# Nanobody variants against a YCII-related protein

The target is a YCII-related domain-containing protein from Parvularcula, possibly a single domain of it.

Target sequence: MPNFLLIGRDHKGKPERRAGAREAHLALAERLYAEGTLLHAGALLDEEGGMAGSVVLYRAESRETLDALLKDEPYIKANVWAEVEITEYRAAPFLTD

Starting nanobody, numbered sequentially along the chain: QVQLQESGGGLVQAGGSLRLSCAASAAVSDFIFYGWYRQAPGKERAAAAAAFIGGSIYAADSVKGRFTISRDNAKNTVYLQMNSLKPEDTAVYYCAAELISEPNTEYWGQGTQVTVSS

A model of the two together, with the target as the first chain:
């Protein structure tokens, strides 16, 4: 089953968008993690240690399946990310967990 | 084009309450985001409270528990209920919004003055 790496980078000067959407984002992320759809997630930090982006690793049947999941993503609904890159990903063989 | 017009500002004593209104020329149910920003003298404009499609709410630490954002879809109006006002809340308050159909385009009102006297 393919893995997809999402990198999102926040709009500059709009920290309230991430802050307001974060509770809903974490709730969805926890559910997807329990289902085996989200494998890893974390925030990208700026120079001051504040959250300024996201990295999320998904496991999905296809890019189309992932795009359907992302329609419910609170950070997309709140327009938290100015830029989103999604790339198919393969872990190194020794990094299986 | 969306037009936003704030009203309800004015002079109020510390400890008092005030409700700001923001009338919109578009349906407020179509907002991906709507919020209240404020700019105090000599300071940069910053978010006080905001709400997002899906029900998430933001409030700055300085106003948590005192300010409540809401909307009335029938009146196409967004509100900010401000309670327990402090002199530090003195600022020009701006309504801002973003439509679902126009991502990355923010609409702004012209602002309303709130002055809290000691």
């Amino acid at each position: 089953m393919p893995n997809f790496l999402l990198i999102g980078r926040d709009h500059k000067g709009k920290p309230e968008r991430r802050a307001g959407a974060r509770e809903a984002h974490l709730a969805l992320a926890e559910r997807l993690y329990a289902e085996g759809t989200l494998l890893h997630a974390g925030a990208l930090l700026d120079e001051e240690g504040g959250m300024a982006g996201s990295v999320v690793l998904y496991r999905a049947e296809s890019r189309e399946t992932l795009d359907a999941l992302l329609k419910d993503e609170p950070y997309i609904k709140a327009n938290v990310w100015a830029e989103v890159e999604i790339t198919e990903y393969r872990a190194a063989p020794f990094l299986t967990d | 084009q969306v037009q936003l017009q704030e009203s309800g500002g004015g002079l109020v004593q510390a400890g008092g309450s005030l409700r700001l209104s923001c009338a919109a020329s578009a349906a407020v149910s179509d907002f991906i985001f709507y919020g209240w920003y404020r700019q105090a003298p000599g300071k940069e404009r910053a978010a006080a409270a905001a709400a997002f499609i899906g029900g998430s709410i933001y409030a700055a630490d300085s106003v948590k528990g005192r300010f409540t954002i809401s909307r009335d879809n029938a009146k196409n109006t967004v509100y900010l209920q401000m309670n327990s006002l402090k002199p530090e809340d003195t600022a020009v308050y701006y309504c801002a919004a973003e439509l679902i159909s126009e991502p990355n385009t923010e609409y702004w009102g012209q602002g309303t003055q709130v002055t809290v006297s000691s």

All structures and outcomes here are computed predictions, unverified by measurement.

## 1. Phe52 to Asp

In terms of predicted binding, Phe52 to Asp in CDR2 is a large improvement over the starting design. The phenyl ring lies against target Arg17, Gly20 and Ala78, whereas Asp keeps only Ala78. Elsewhere, binder Phe33 reaches target Glu16, and binder Ser56 meets target Ala21. A smaller side chain may let the surfaces settle together, and its charge may suit nearby target Arg17, though no salt bridge appears. This variant becomes the current lead.

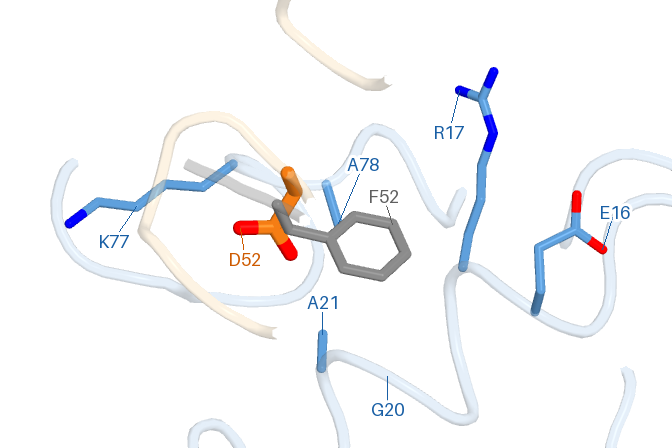
Binder Phe52 (gray) to Asp (orange), with target residues including Arg17, Gly20 and Ala78 in blue. These views use one predicted model apiece and draw its polar contacts as dashes; the description keeps to bonds found in a majority of the models.

## 2. Ile57 to Val, Leu99 to Asp, Asn104 to Asp

Ile57 to Val, Leu99 to Asp and Asn104 to Asp, when placed in the current lead, shift modelled binding favorably. In CDR3, Asp104 keeps the hydrogen bond to target Asn79 but drops the one to His11, and position 99 makes no lasting contact before or after. In CDR2, position 57 still just grazes target Gly20, while Ser56 eases off target Ala21. These contacts do not explain the gain, and no single change can be credited. All three carry forward.

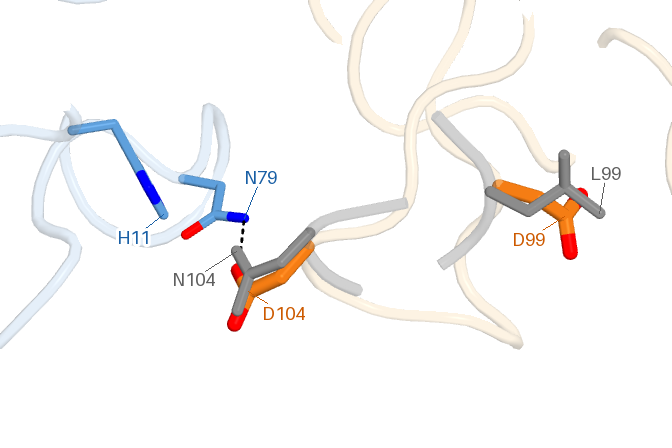
Asn104 to Asp and Leu99 to Asp, with target His11 and Asn79.

## 3. Phe33 to Asp

Once Phe33 to Asp is in the sequence, predicted affinity is much lower. In CDR1, the ring rests against target Glu16 and Arg17, while the variant has no reliable bound arrangement. Asp probably cannot cover the carbon stems of those side chains, and its charge may repel target Glu16. Phe33 stays.

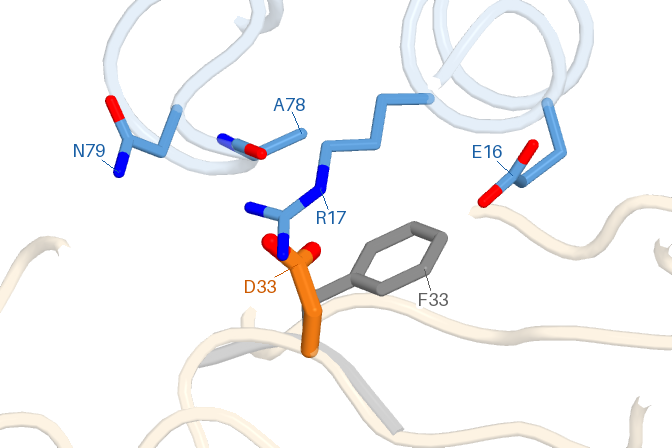
Phe33 to Asp, laid onto the lead's pose, with target Glu16 and Arg17.

## 4. Gly54 to Asn, Pro103 to Arg

If we introduce Gly54 to Asn and Pro103 to Arg, we see tighter predicted binding. Gly54 in CDR2 only brushes target Lys77, whereas Asn sits against target Pro74 and hydrogen-bonds to its backbone. Pro103 in CDR3 has no persistent contact, whereas Arg hydrogen-bonds to the backbone of target Ile76 and to Asn79, which it also leans on. Both new side chains supply hydrogen-bond donors, so either could contribute. The pair joins the lead.

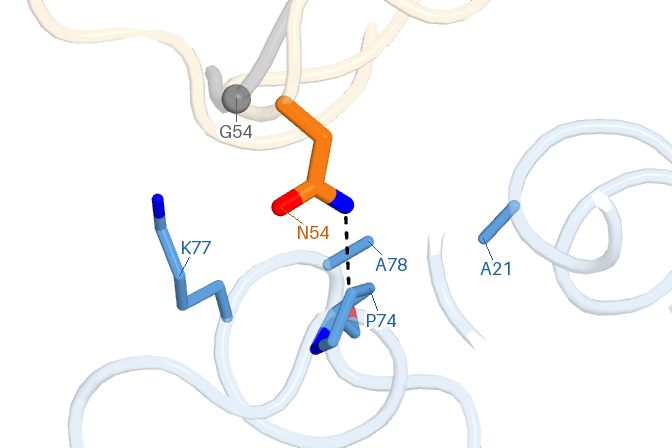
Gly54 to Asn, with target Pro74, Lys77 and Ala78.

## 5. Ser56 to Thr, Tyr58 to Arg, Asp104 to Ser

Together, Ser56 to Thr, Tyr58 to Arg and Asp104 to Ser are predicted to strongly disfavor complex formation. The variant cannot be placed on the target with confidence. In the lead, Ser56 skims target Gly20, Ala21 and Ala24, Tyr58 covers target Glu16 and Ala19, and Asp104 hydrogen-bonds to target Asn79. Crowding from branched Thr, loss of the flat ring or loss of the acid could each matter. None is kept.

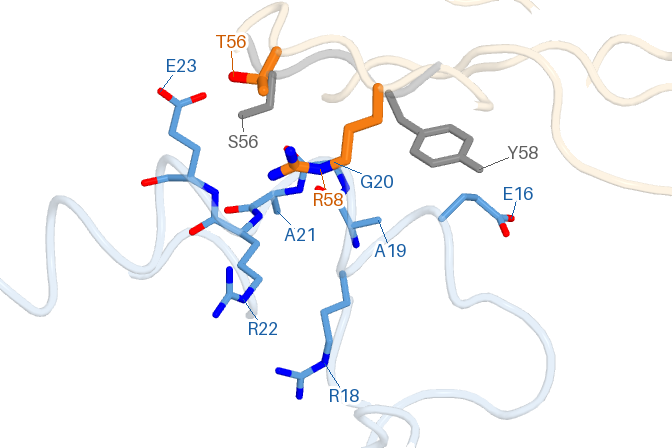
Tyr58 to Arg and Ser56 to Thr, laid onto the lead's pose, with target Glu16, Ala19, Gly20 and Ala21.

## 6. Asp104 to Tyr

For predicted binding, Asp104 to Tyr is a large step backward from the current lead. The ring lies against target His11 and Asn79, but the hydrogen bond to Asn79 is gone. Binder Arg103 also stops leaning on that residue, while binder Ile32 comes up against it. This target loop seems to prefer a compact polar partner to added bulk. Asp104 stays.

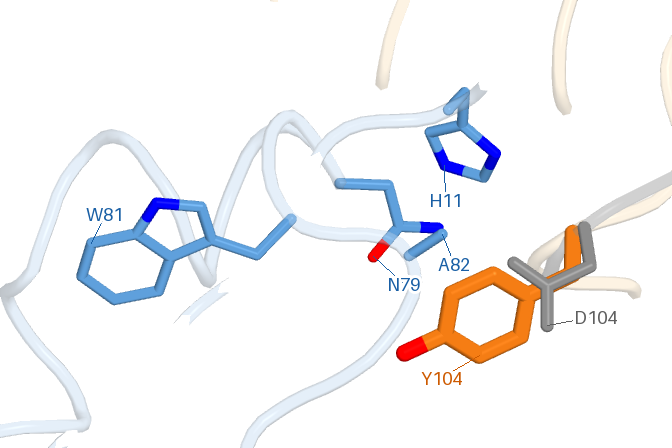
Asp104 to Tyr, with target His11 and Asn79.

## 7. Glu98 to Thr

Glu98 to Thr, placed in the current lead, shifts computed binding sharply for the worse. From CDR3, Glu forms a salt bridge with target Arg17 while touching and hydrogen-bonding to target Asn79. Thr offers only a hydrogen bond to Arg17, and binder Asp104 loses its bond to Asn79 too.

New contacts from binder Ile32 and the Arg103 backbone to target Asn79, and from binder Asn54 to target Lys77, do not compensate. Both the reach and the charge of Glu probably matter, and it is retained.

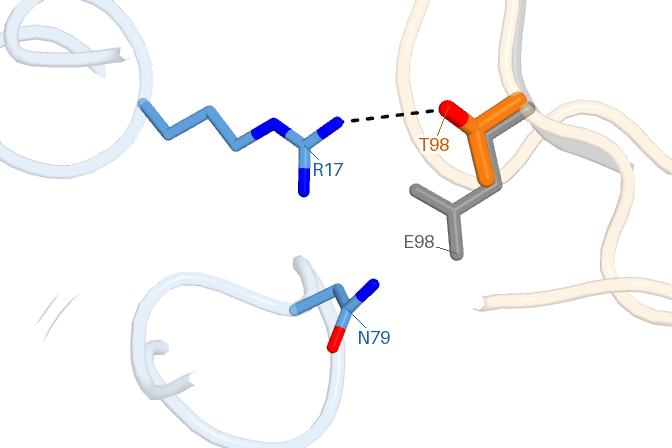
Glu98 to Thr, with target Arg17 and Asn79.

## 8. Asn54 to Asp, Val57 to Thr, Arg103 to Lys

With Asn54 to Asp, Val57 to Thr and Arg103 to Lys in the sequence, expected affinity is about unchanged. Position 54 leaves target Pro74 to lie against Lys77 and form a salt bridge with it. Thr57 grazes target Gly20 as Val does. Lys103 stays against target Asn79 but lacks the hydrogen bonds of Arg. The new salt bridge may offset those losses, or the lost bonds may be worth little. The lead stands.

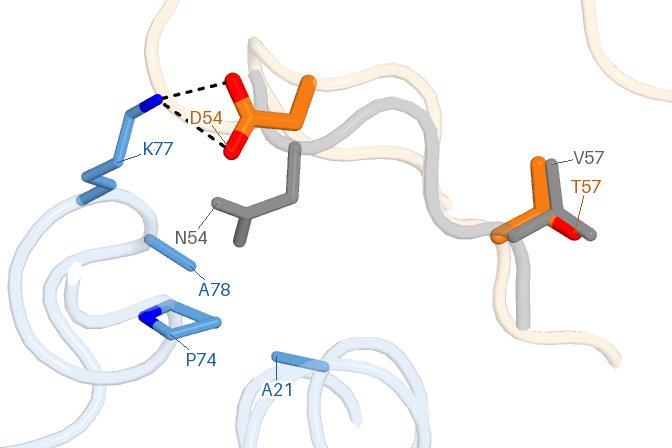
Asn54 to Asp and Val57 to Thr, with target Pro74 and Lys77.

## 9. Asn54 to Pro, Tyr58 to Leu

If we introduce Asn54 to Pro and Tyr58 to Leu, the model shows far looser binding. No dependable bound structure emerges. Pro cannot donate a hydrogen bond to the backbone of target Pro74 and may distort CDR2. Leu lacks the broad ring that Tyr lays over target Glu16 and Ala19. Either could be responsible, and neither is adopted.

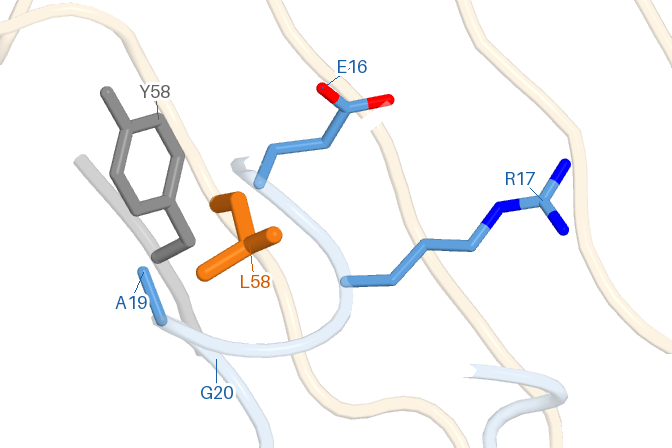
Tyr58 to Leu, with target Glu16, Ala19 and Gly20.

## 10. Phe33 to Ser

Phe33 to Ser is predicted to weigh heavily against complex formation. The ring that rests on target Arg17 is removed, and the variant finds no convincing position on the target. Neutral Ser fares as poorly as Asp, so charge repulsion alone is an unlikely explanation. The shared problem is probably the loss of a large nonpolar surface. The lead keeps Phe33.

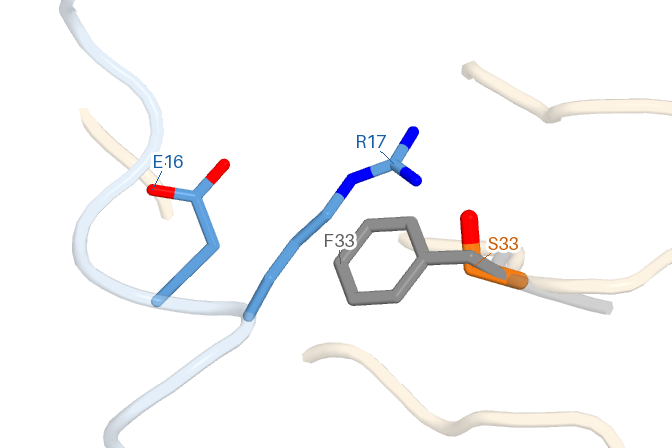
Phe33 to Ser, laid onto the lead's pose, with target Glu16 and Arg17.

## 11. Ser56 to Arg

In modelled binding, Ser56 to Arg is a major setback relative to the current lead. Ser lightly touches target Gly20, Ala21 and Ala24, while the Arg variant has no trustworthy placement. Such small residues let the binder come close to the target helix, probably leaving too little room for a long, charged side chain. The change is dropped.

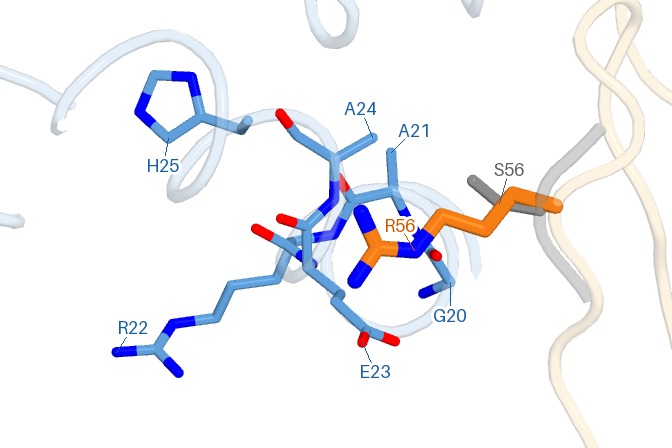
Ser56 to Arg, laid onto the lead's pose, with target Gly20, Ala21 and Ala24.

## 12. Asn54 to Asp

Asn54 to Asp, placed alone in the current lead, leaves predicted binding about where it was. Asp again trades the contact and backbone hydrogen bond with target Pro74 for contact and a salt bridge with target Lys77. Binder Ile53 loses its own contact with that lysine. The exchange looks even, which suggests that Thr57 and Lys103 together also have little net effect in variant 8. Asn54 remains.

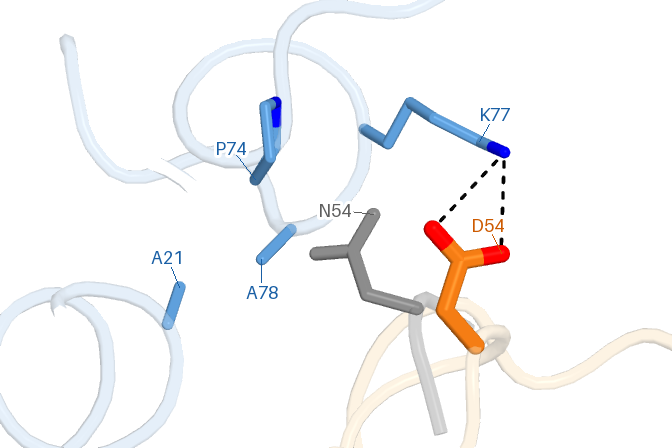
Asn54 to Asp, with target Pro74 and Lys77.

## 13. Arg103 to Gln, Asp104 to Ser

Once Arg103 to Gln and Asp104 to Ser are in the sequence, computed affinity is far lower. Gln gives up the contacts that Arg makes with target Ile76 and Asn79, while Ser preserves a hydrogen bond to Asn79. Since Lys is tolerated at 103 in variant 8, a long, positive side chain may matter more than particular hydrogen bonds. However, Ser104 also appears in variant 5 and could share the blame. Both changes are discarded.

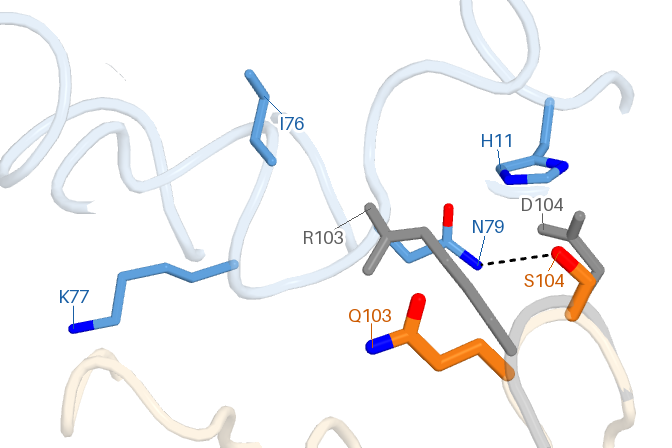
Arg103 to Gln and Asp104 to Ser, with target His11, Ile76 and Asn79.

## 14. Ser56 to Gly

If we introduce Ser56 to Gly, the prediction is tighter binding. The light contacts with target Ala21 and Ala24 disappear, leaving only a brush with Gly20. No new bond explains the gain. Gly may relieve crowding or let CDR2 turn more easily, consistent with the poor showing of Arg and of the variant containing Thr56. Gly56 enters the lead.

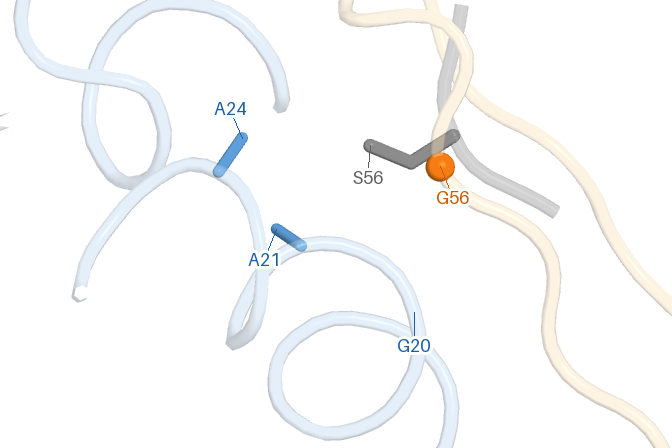
Ser56 to Gly, with target Gly20, Ala21 and Ala24.

## 15. Asp52 to Phe, Gly56 to Ser

Asp52 to Phe and Gly56 to Ser together are expected to disfavor complex formation markedly. Phe adds target Arg17 and Gly20 back to the Ala78 contact, and Ser, like Gly, grazes Gly20. Meanwhile, binder Ile53 loses target Lys77, and binder Asn54 loses its hold on target Pro74. Both contacts exist in earlier leads with Ser56, so the ring is the likelier cause, perhaps by propping CDR2 away. The lead is unchanged.

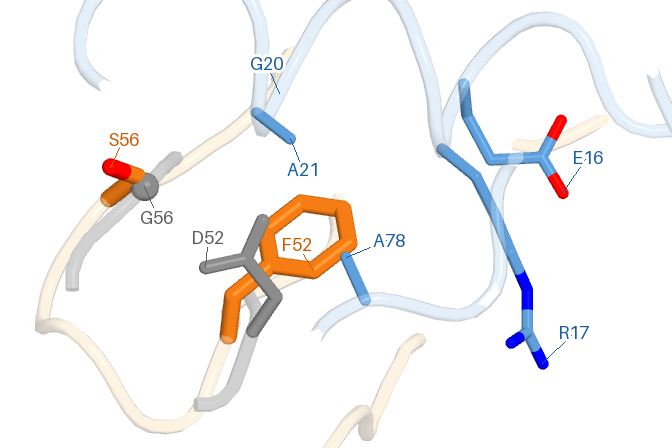
Asp52 to Phe and Gly56 to Ser, with target Arg17, Gly20 and Ala78.

## 16. Asp52 to Phe, Asn54 to Phe, Val57 to Thr

In terms of predicted binding, combining Asp52 to Phe, Asn54 to Phe and Val57 to Thr is a large step backward. Phe52 again meets target Arg17, Gly20 and Ala78, and Thr57 stays marginal at Gly20. Phe54 spreads across target Ala21, Ala24, Pro74, Lys77 and Ala78 but cannot make the hydrogen bond of Asn. Binder Ile53 loses target Lys77. Broader contact does not help here, and Phe52 is suspect given variants 1 and 15, though it is not isolated. None is kept.

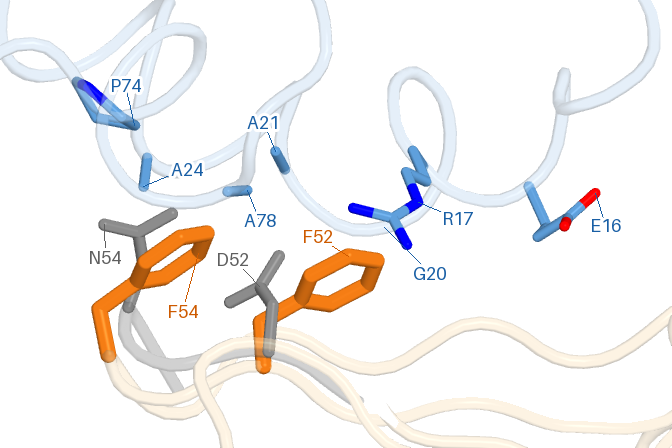
Asn54 to Phe and Asp52 to Phe, with target Arg17, Ala21, Ala24, Pro74 and Ala78.

## What this target wants from a binder

The best design is variant 14, with a confidently modelled interface and much better predicted binding than the start. It carries Asp52, Asn54, Gly56, Val57, Asp99, Arg103 and Asp104.

Final sequence: QVQLQESGGGLVQAGGSLRLSCAASAAVSDFIFYGWYRQAPGKERAAAAAADINGGVYAADSVKGRFTISRDNAKNTVYLQMNSLKPEDTAVYYCAAEDISERDTEYWGQGTQVTVSS

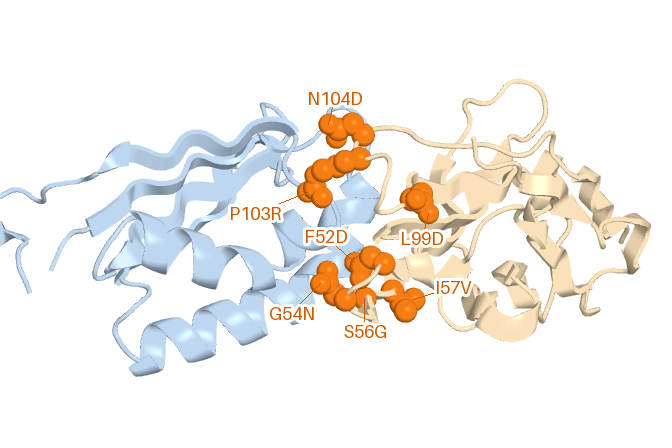
The final complex, with the target in pale blue, the binder in pale orange and side chains that differ from the start as orange spheres.

Around target Glu16 and Arg17, the predictions favor a large nonpolar ring at binder position 33 and a long acid at 98, linking Arg17 with target Asn79. Binder Tyr58 also seems worth keeping, although it is only replaced alongside other changes. Framework Tyr37 and Ala47 meet target Glu16, and binder Glu106 forms salt bridges with target Lys14 and Arg17, but these positions are never varied.

In CDR2, the predictions favor small residues facing the target helices: Asp at 52, Gly at 56, and either Asn at 54 for target Pro74 or Asp for Lys77. Near target Asn79, they favor Asp at binder position 104 and Arg, or possibly Lys, at 103. Binder positions 57 and 99 make little contact.

The predictions argue against bulk at binder positions 52, 56 and 104, small polar residues at 33, and a short, neutral residue at 98. On this surface, close fit and well-placed polar groups appear to matter more than touching additional target residues.